# A nanobody against a putative Se/S carrier protein-like domain

A lysine on an exposed strand was the most distinctive residue of this site, with several side chains of the nanobody's CDR3 gathered around it. The target was a putative Se/S carrier protein-like domain-containing protein from Bacillota. Every structure and binding effect described here was computed, not measured.

Target sequence: MKYNYITFKSVSFAMKAESILKKKGMDYKTIPVPRSISSDCGISIRFKKEDYKEIEFLLKGVYEKIYLDLEIK

Starting nanobody: QVQLVESGGGSVQAGGSLRLSCAASGNVSSLKTMGWFRQGPGKEREGVASIHIEYGSTYYTDSVKGRFTISQDNAKNTIYLQMNSLKPEDTAMYFCAGTSIGIVGPIRPGDYSYWGRGTQVTVSS

Residues are numbered sequentially along each chain, without an antibody numbering scheme. The lysine was target K65, in the strand running from E64 to Y67. CDR3 paired with this strand and the following loop, L68 to L70, while CDR2 faced the target's helical residues K49, Y52 and K53. Each variant was made from, and compared with, the working design, meaning the best one up to that point.

## The L68 loop and the neighbouring helix

The first variant carried G102S in CDR3, where the glycine made a backbone hydrogen bond with target L68. It came out far behind in the prediction. Serine kept the bond and pressed against L68, but binder I103 lost contact with target K65. Even a small side chain may have disturbed how the loop lay.

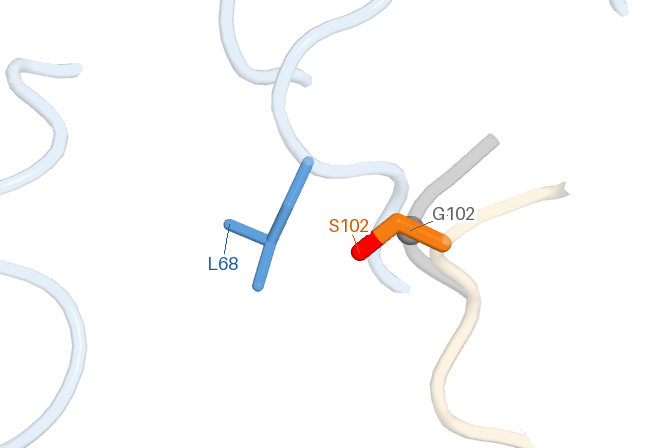
G102S beside target L68, with the old side chain in gray, the new one in orange and target residues in blue, as in all the close-ups. Each close-up shows one of several predicted models, with close polar atoms joined by dashes; a bond that most other predictions lack is treated as absent in the text.

Y55H changed a CDR2 tyrosine that rested against target K49, Y52, K53 and L68. Predicted affinity was much lower, and the variant could not be placed reliably on the target. Histidine is smaller and more polar, and probably could not cover this patch of ring, leucine and lysine stems.

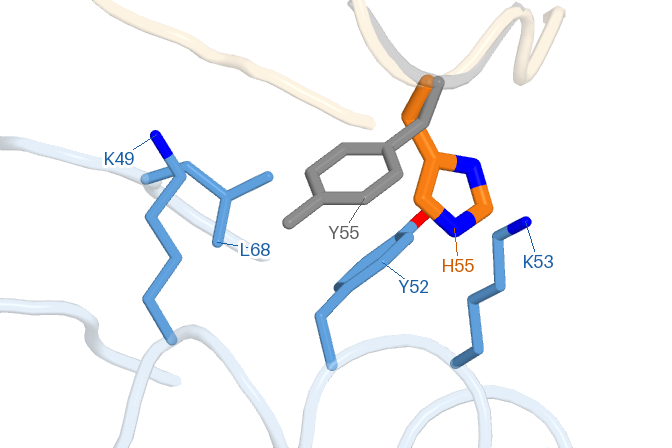
Y55H laid onto the earlier design's pose, with target K49, Y52, K53 and L68.

Next door, E54R reversed the charge of a glutamate that formed a salt bridge with target K49 while lying near the acidic D69. The edit was predicted to weaken binding greatly, and no dependable pose emerged. Arginine might have suited D69, but turning attraction to K49 into repulsion plausibly mattered more.

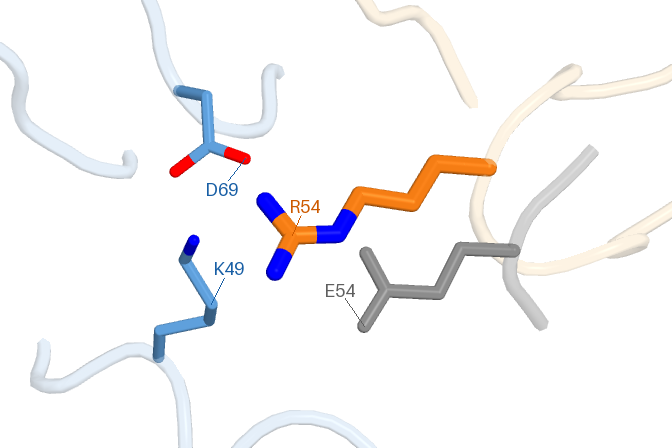
E54R with target K49 and D69.

## CDR3 side chains around K65

I103V shortened an isoleucine that lay against target K65 and Y67. This variant was inferior by the score. Valine touched the same residues, and binder R108 gained a salt bridge with target E64, so the contacts did not explain the loss. Less nonpolar surface was one possible cause.

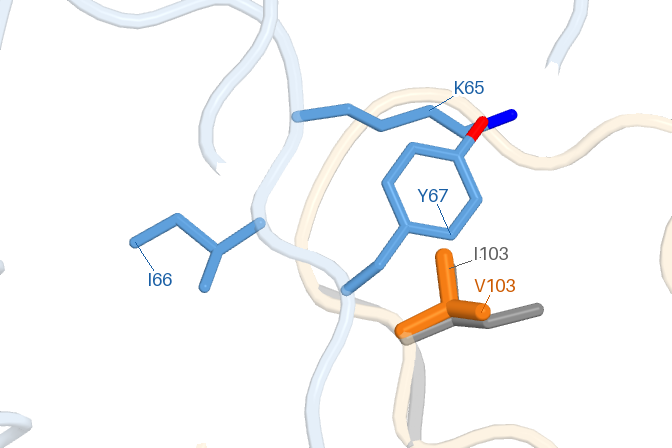
I103V with target K65, I66 and Y67.

R108E replaced an arginine whose positive charge sat close to that of target K65. Predicted binding was improved, and the variant became the working design. The glutamate only grazed K65, which suggested that the gain came from relieving repulsion more than from any close new contact.

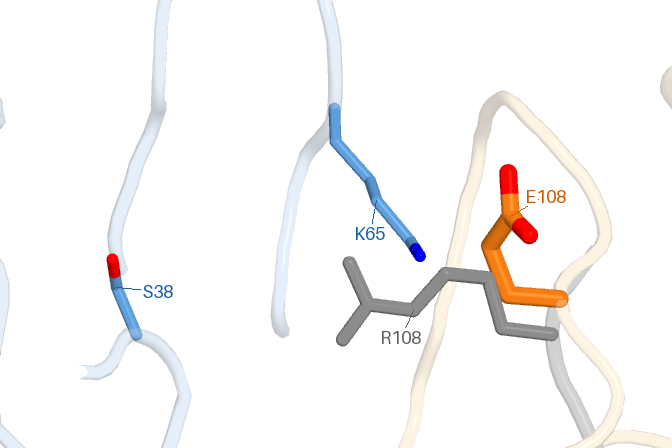
R108E with target S38 and K65.

## Contacts with Y52 and the L68–L70 loop

In CDR2, S57F put a phenylalanine in place of a serine that hydrogen-bonded to target Y52. It was far inferior by the score. The ring lay against target Y52 and L68, but binder Y55 exchanged its contact with Y52 for target D69, and binder E54 lost its salt bridge to K49. The bulk seemed to displace its neighbours, besides removing the hydroxyl.

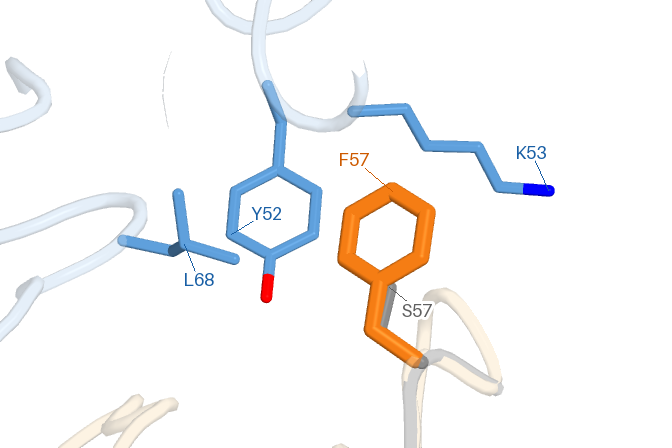
S57F with target Y52, K53 and L68, the old binder laid onto the new pose.

G102S was then tried in the design carrying E108, again at the glycine bonded to the backbone of target L68. Predicted binding was sharply reduced. That bond survived and serine leaned on L68, but binder I101 lost target L70, while binder I103 and P106 each lost an interaction with target K65. The disturbance apparently spread along CDR3.

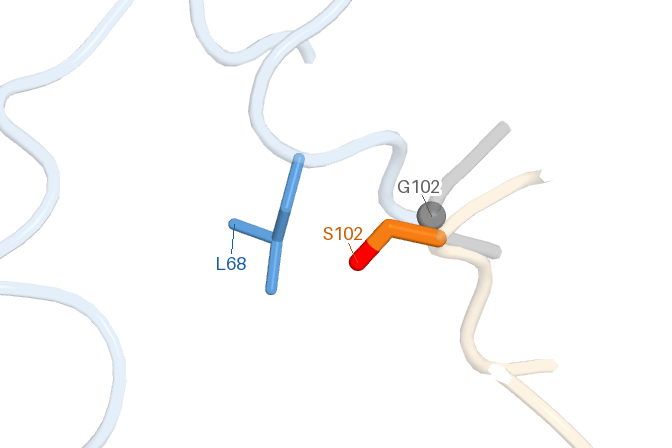
G102S in the E108 design, beside target L68.

S57T added a methyl group to the serine that bonded to target Y52. Predicted binding was essentially unchanged, and serine was retained. Threonine made the same hydrogen bond, and binder V104 picked up contact with target Y63. A small hydroxyl side chain appeared to be sufficient here.

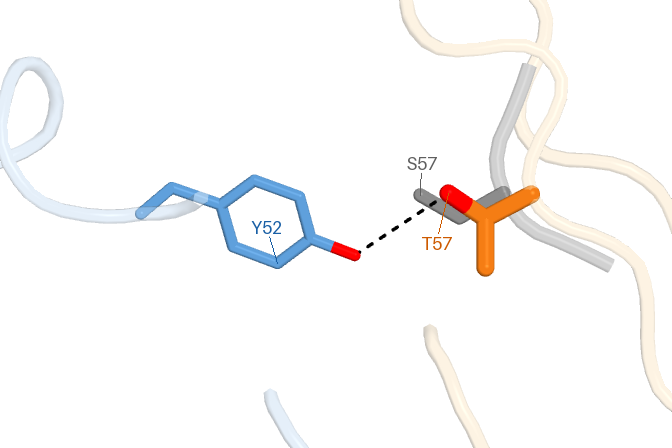
S57T beside target Y52.

I101N put an amide in place of a CDR3 isoleucine that touched target L70. Predicted affinity was far lower. Asparagine still reached L70, but a polar group is a poor partner for leucine, which may have accounted for the drop. Binder K32 also came near the like-charged target K2.

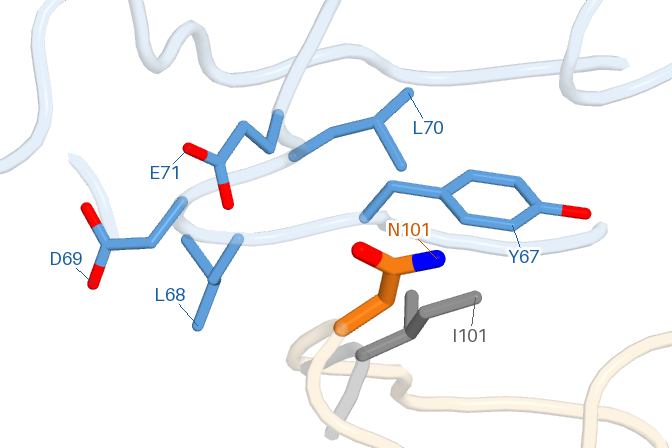
I101N with target Y67, L68, D69, L70 and E71.

## CDR3 along the target strand

G105S added a side chain to a glycine that only brushed target E64 and K65. The variant came out a long way behind in the prediction. Serine hydrogen-bonded to target Y52 and Y63 and paired with the I66 backbone, but the whole pose shifted. Binder E54 lost target K49, and binder Y55 and S57 lost their interactions with target Y52. Making room for serine probably cost CDR2 more than the new bonds returned.

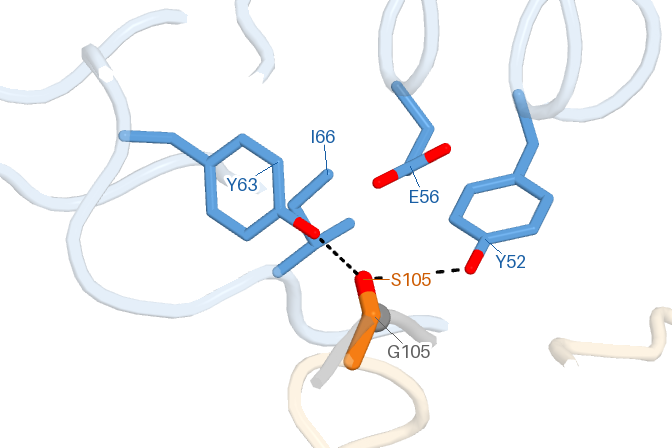
G105S with target Y52, E56, Y63 and I66, the old binder laid onto the new pose.

G102D introduced an acid at the glycine paired with target L68. It was predicted to weaken binding severely. Aspartate kept the backbone bond but sat near target D69, and binder I101 and P106 lost interactions with target L70 and K65, respectively. Since neutral serine had also fared badly, crowding was the likelier common cause, with repulsion perhaps adding to it.

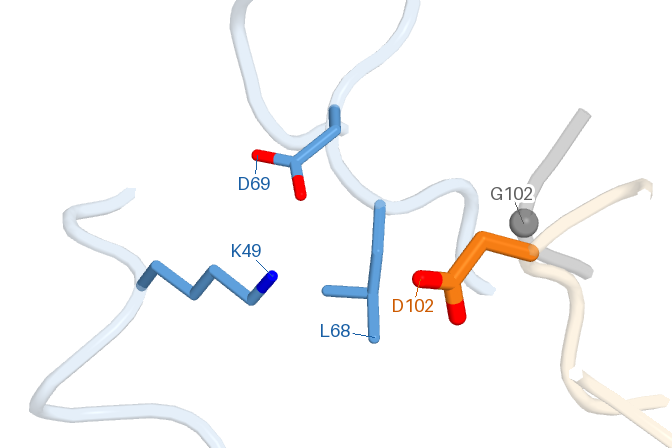
G102D with target K49, L68 and D69.

E108I exchanged the glutamate at the fringe of target K65 for a nonpolar residue. Predicted binding was reduced. Isoleucine likewise made only glancing contact, and binder P106 lost both its packing and its hydrogen bond with K65. A branched hydrocarbon may have suited these charged surroundings poorly.

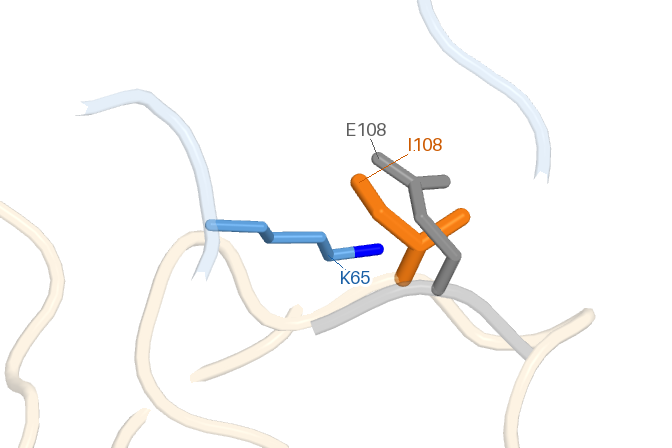
E108I beside target K65.

P106E replaced a proline that lay against target E64 and K65 and hydrogen-bonded to K65 through its backbone. The variant came out far ahead in the prediction and became the working design, now carrying E106 and E108. Glutamate touched target K9, E64 and K65 and formed a backbone-to-backbone hydrogen bond with E64. Unlike proline, it has a backbone NH to donate, which probably extended the strand pairing, and the nearby lysines may have favored its charge. Elsewhere, binder Y55 gained a hydrogen bond to target K49, binder Y59 met target Y63, and binder I101 moved from target L70 to Y67.

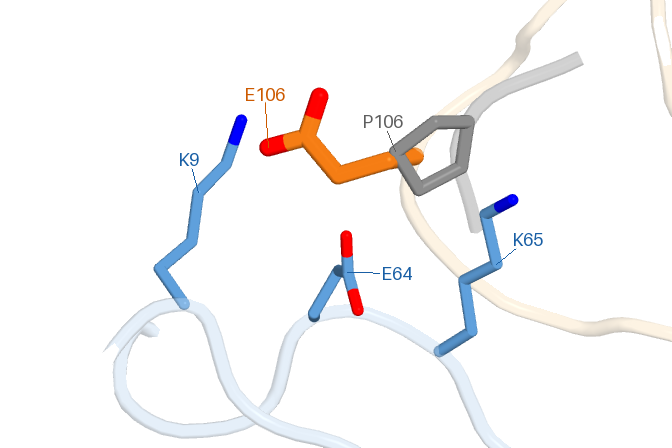
P106E with target K9, E64 and K65.

G105A added just a methyl group to the glycine, which now skimmed target Y63, E64 and K65. Predicted affinity was much lower. Alanine rested on K65, but binder E106 lost its backbone bond to E64 and its packing against E64 and K65. Glycine's small size or backbone freedom seemed necessary for the loop to lie close.

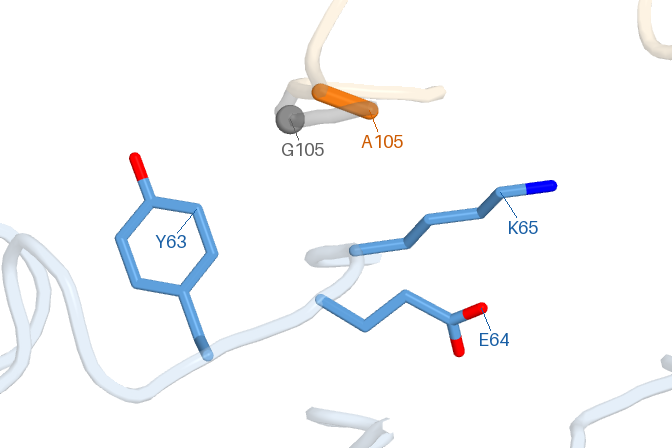
G105A with target Y63, E64 and K65.

D111G removed the aspartate that formed a salt bridge with target K65. By the score, this variant was greatly inferior. Glycine made no lasting contact with the target. Binder E106 took up a salt bridge with K65 but lost its backbone bond to E64, and the Y55 hydrogen bond to target K49 and the Y59 contact with target Y63 also disappeared. D111 may have held the lysine in a position that suited the rest of the interface.

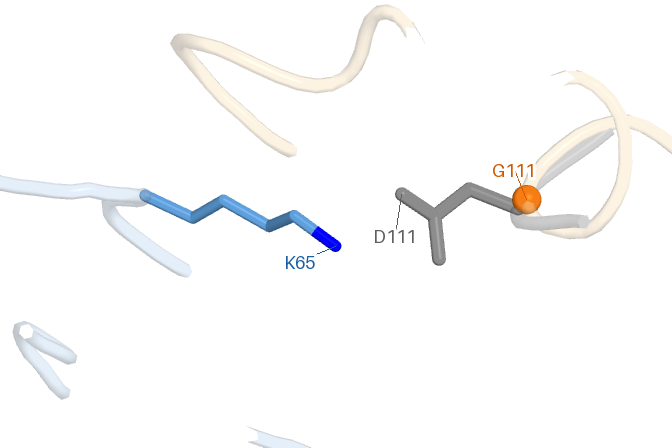
D111G beside target K65.

E108Y changed a glutamate that, in this working design, lay against target K65 in a salt bridge and close to the like-charged E64. Predicted affinity was about the same, so glutamate stayed. Tyrosine rested against both residues and hydrogen-bonded to E64, while binder E106 lost contact with K65. The new interactions may have balanced the lost salt bridge, so a negative charge did not appear essential.

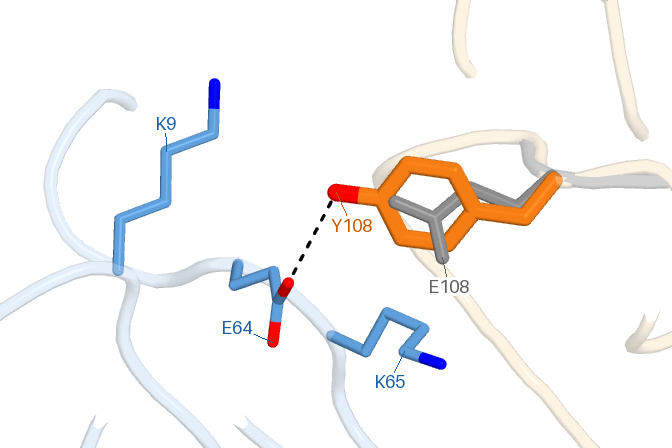
E108Y with target K9, E64 and K65.

## The strand edge near I66 and Y63

V104P placed a proline at the valine whose backbone hydrogen-bonded with that of target I66. Predicted binding was drastically reduced, and the model found no trustworthy pose. Proline lacks the backbone NH and restricts the chain's shape, so it probably broke the strand pairing.

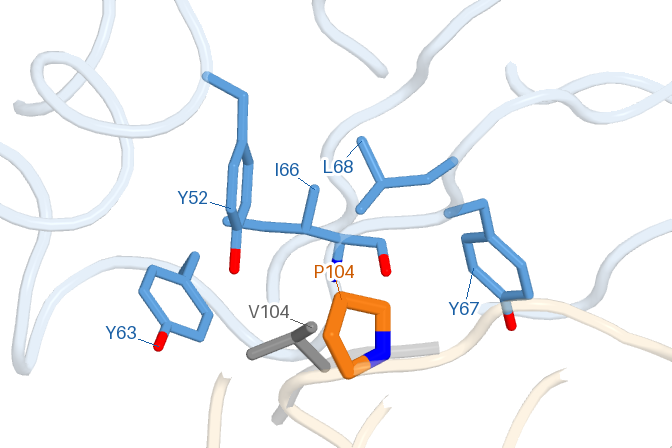
V104P laid onto the earlier design's pose, with target Y52, Y63, I66, Y67 and L68.

Y59V shortened a CDR2 tyrosine that touched target Y63. The variant came out roughly level in the prediction and was not carried forward. Valine made no consistent contact with the target, suggesting that the contact between the rings had contributed little.

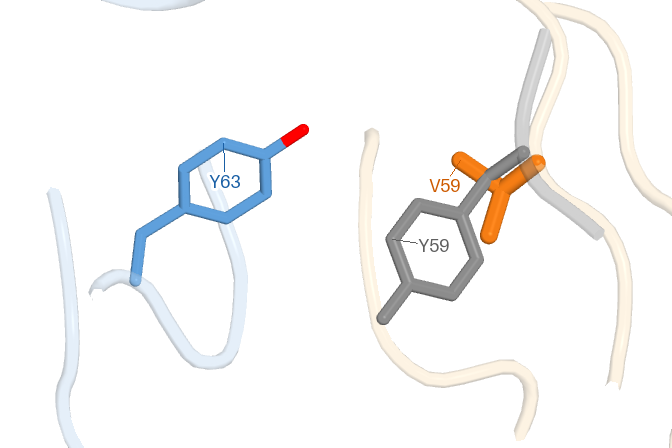
Y59V beside target Y63.

G105S was tried in the design carrying E106, where the glycine lightly touched target Y63, E64 and K65. It fell far behind in the prediction. No reliable pose was obtained, so the contacts could not be examined, but the result agreed with the earlier signs that a side chain did not fit here.

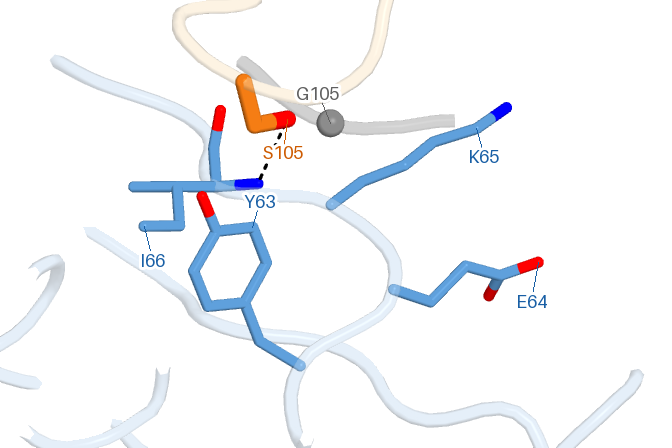
G105S in the E106 design, with target Y63, E64, K65 and I66.

## The resulting complex

The best design overall carried P106E and R108E. Its predicted affinity was far higher than that of the starting nanobody, and its interface was modelled with confidence.

Final sequence: QVQLVESGGGSVQAGGSLRLSCAASGNVSSLKTMGWFRQGPGKEREGVASIHIEYGSTYYTDSVKGRFTISQDNAKNTIYLQMNSLKPEDTAMYFCAGTSIGIVGEIEPGDYSYWGRGTQVTVSS

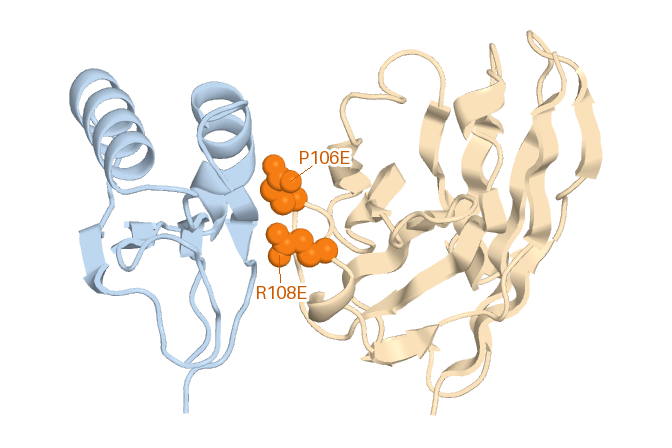
The whole final complex, with the target in pale blue, the binder in pale orange and the side chains that differ from the start as orange spheres.

## What the target wants from a binder

The predictions favored a CDR3 lying close along the target strand, with backbone bonds from binder 102, 104 and 106 to target L68, I66 and E64. They preferred glycine at binder 102 and 105, glutamate over proline at 106, and no proline at 104. Isoleucine did better than asparagine at binder 101 and better than valine at 103, both positions ending up against target Y67.

Around target K65, they favored aspartate at binder 111 and a polar group at 108. Glutamate and tyrosine performed alike at 108, whereas arginine and isoleucine fell behind glutamate.

On the helix side, they favored tyrosine at binder 55, glutamate over arginine at 54, and serine or threonine at 57 to bond with target Y52. Binder 59 tolerated a smaller residue. The main things to avoid were positive charge facing the target's lysines, loss of the large ring at 55, and extra bulk at 57, 102 or 105, where new local contacts came at the expense of existing ones.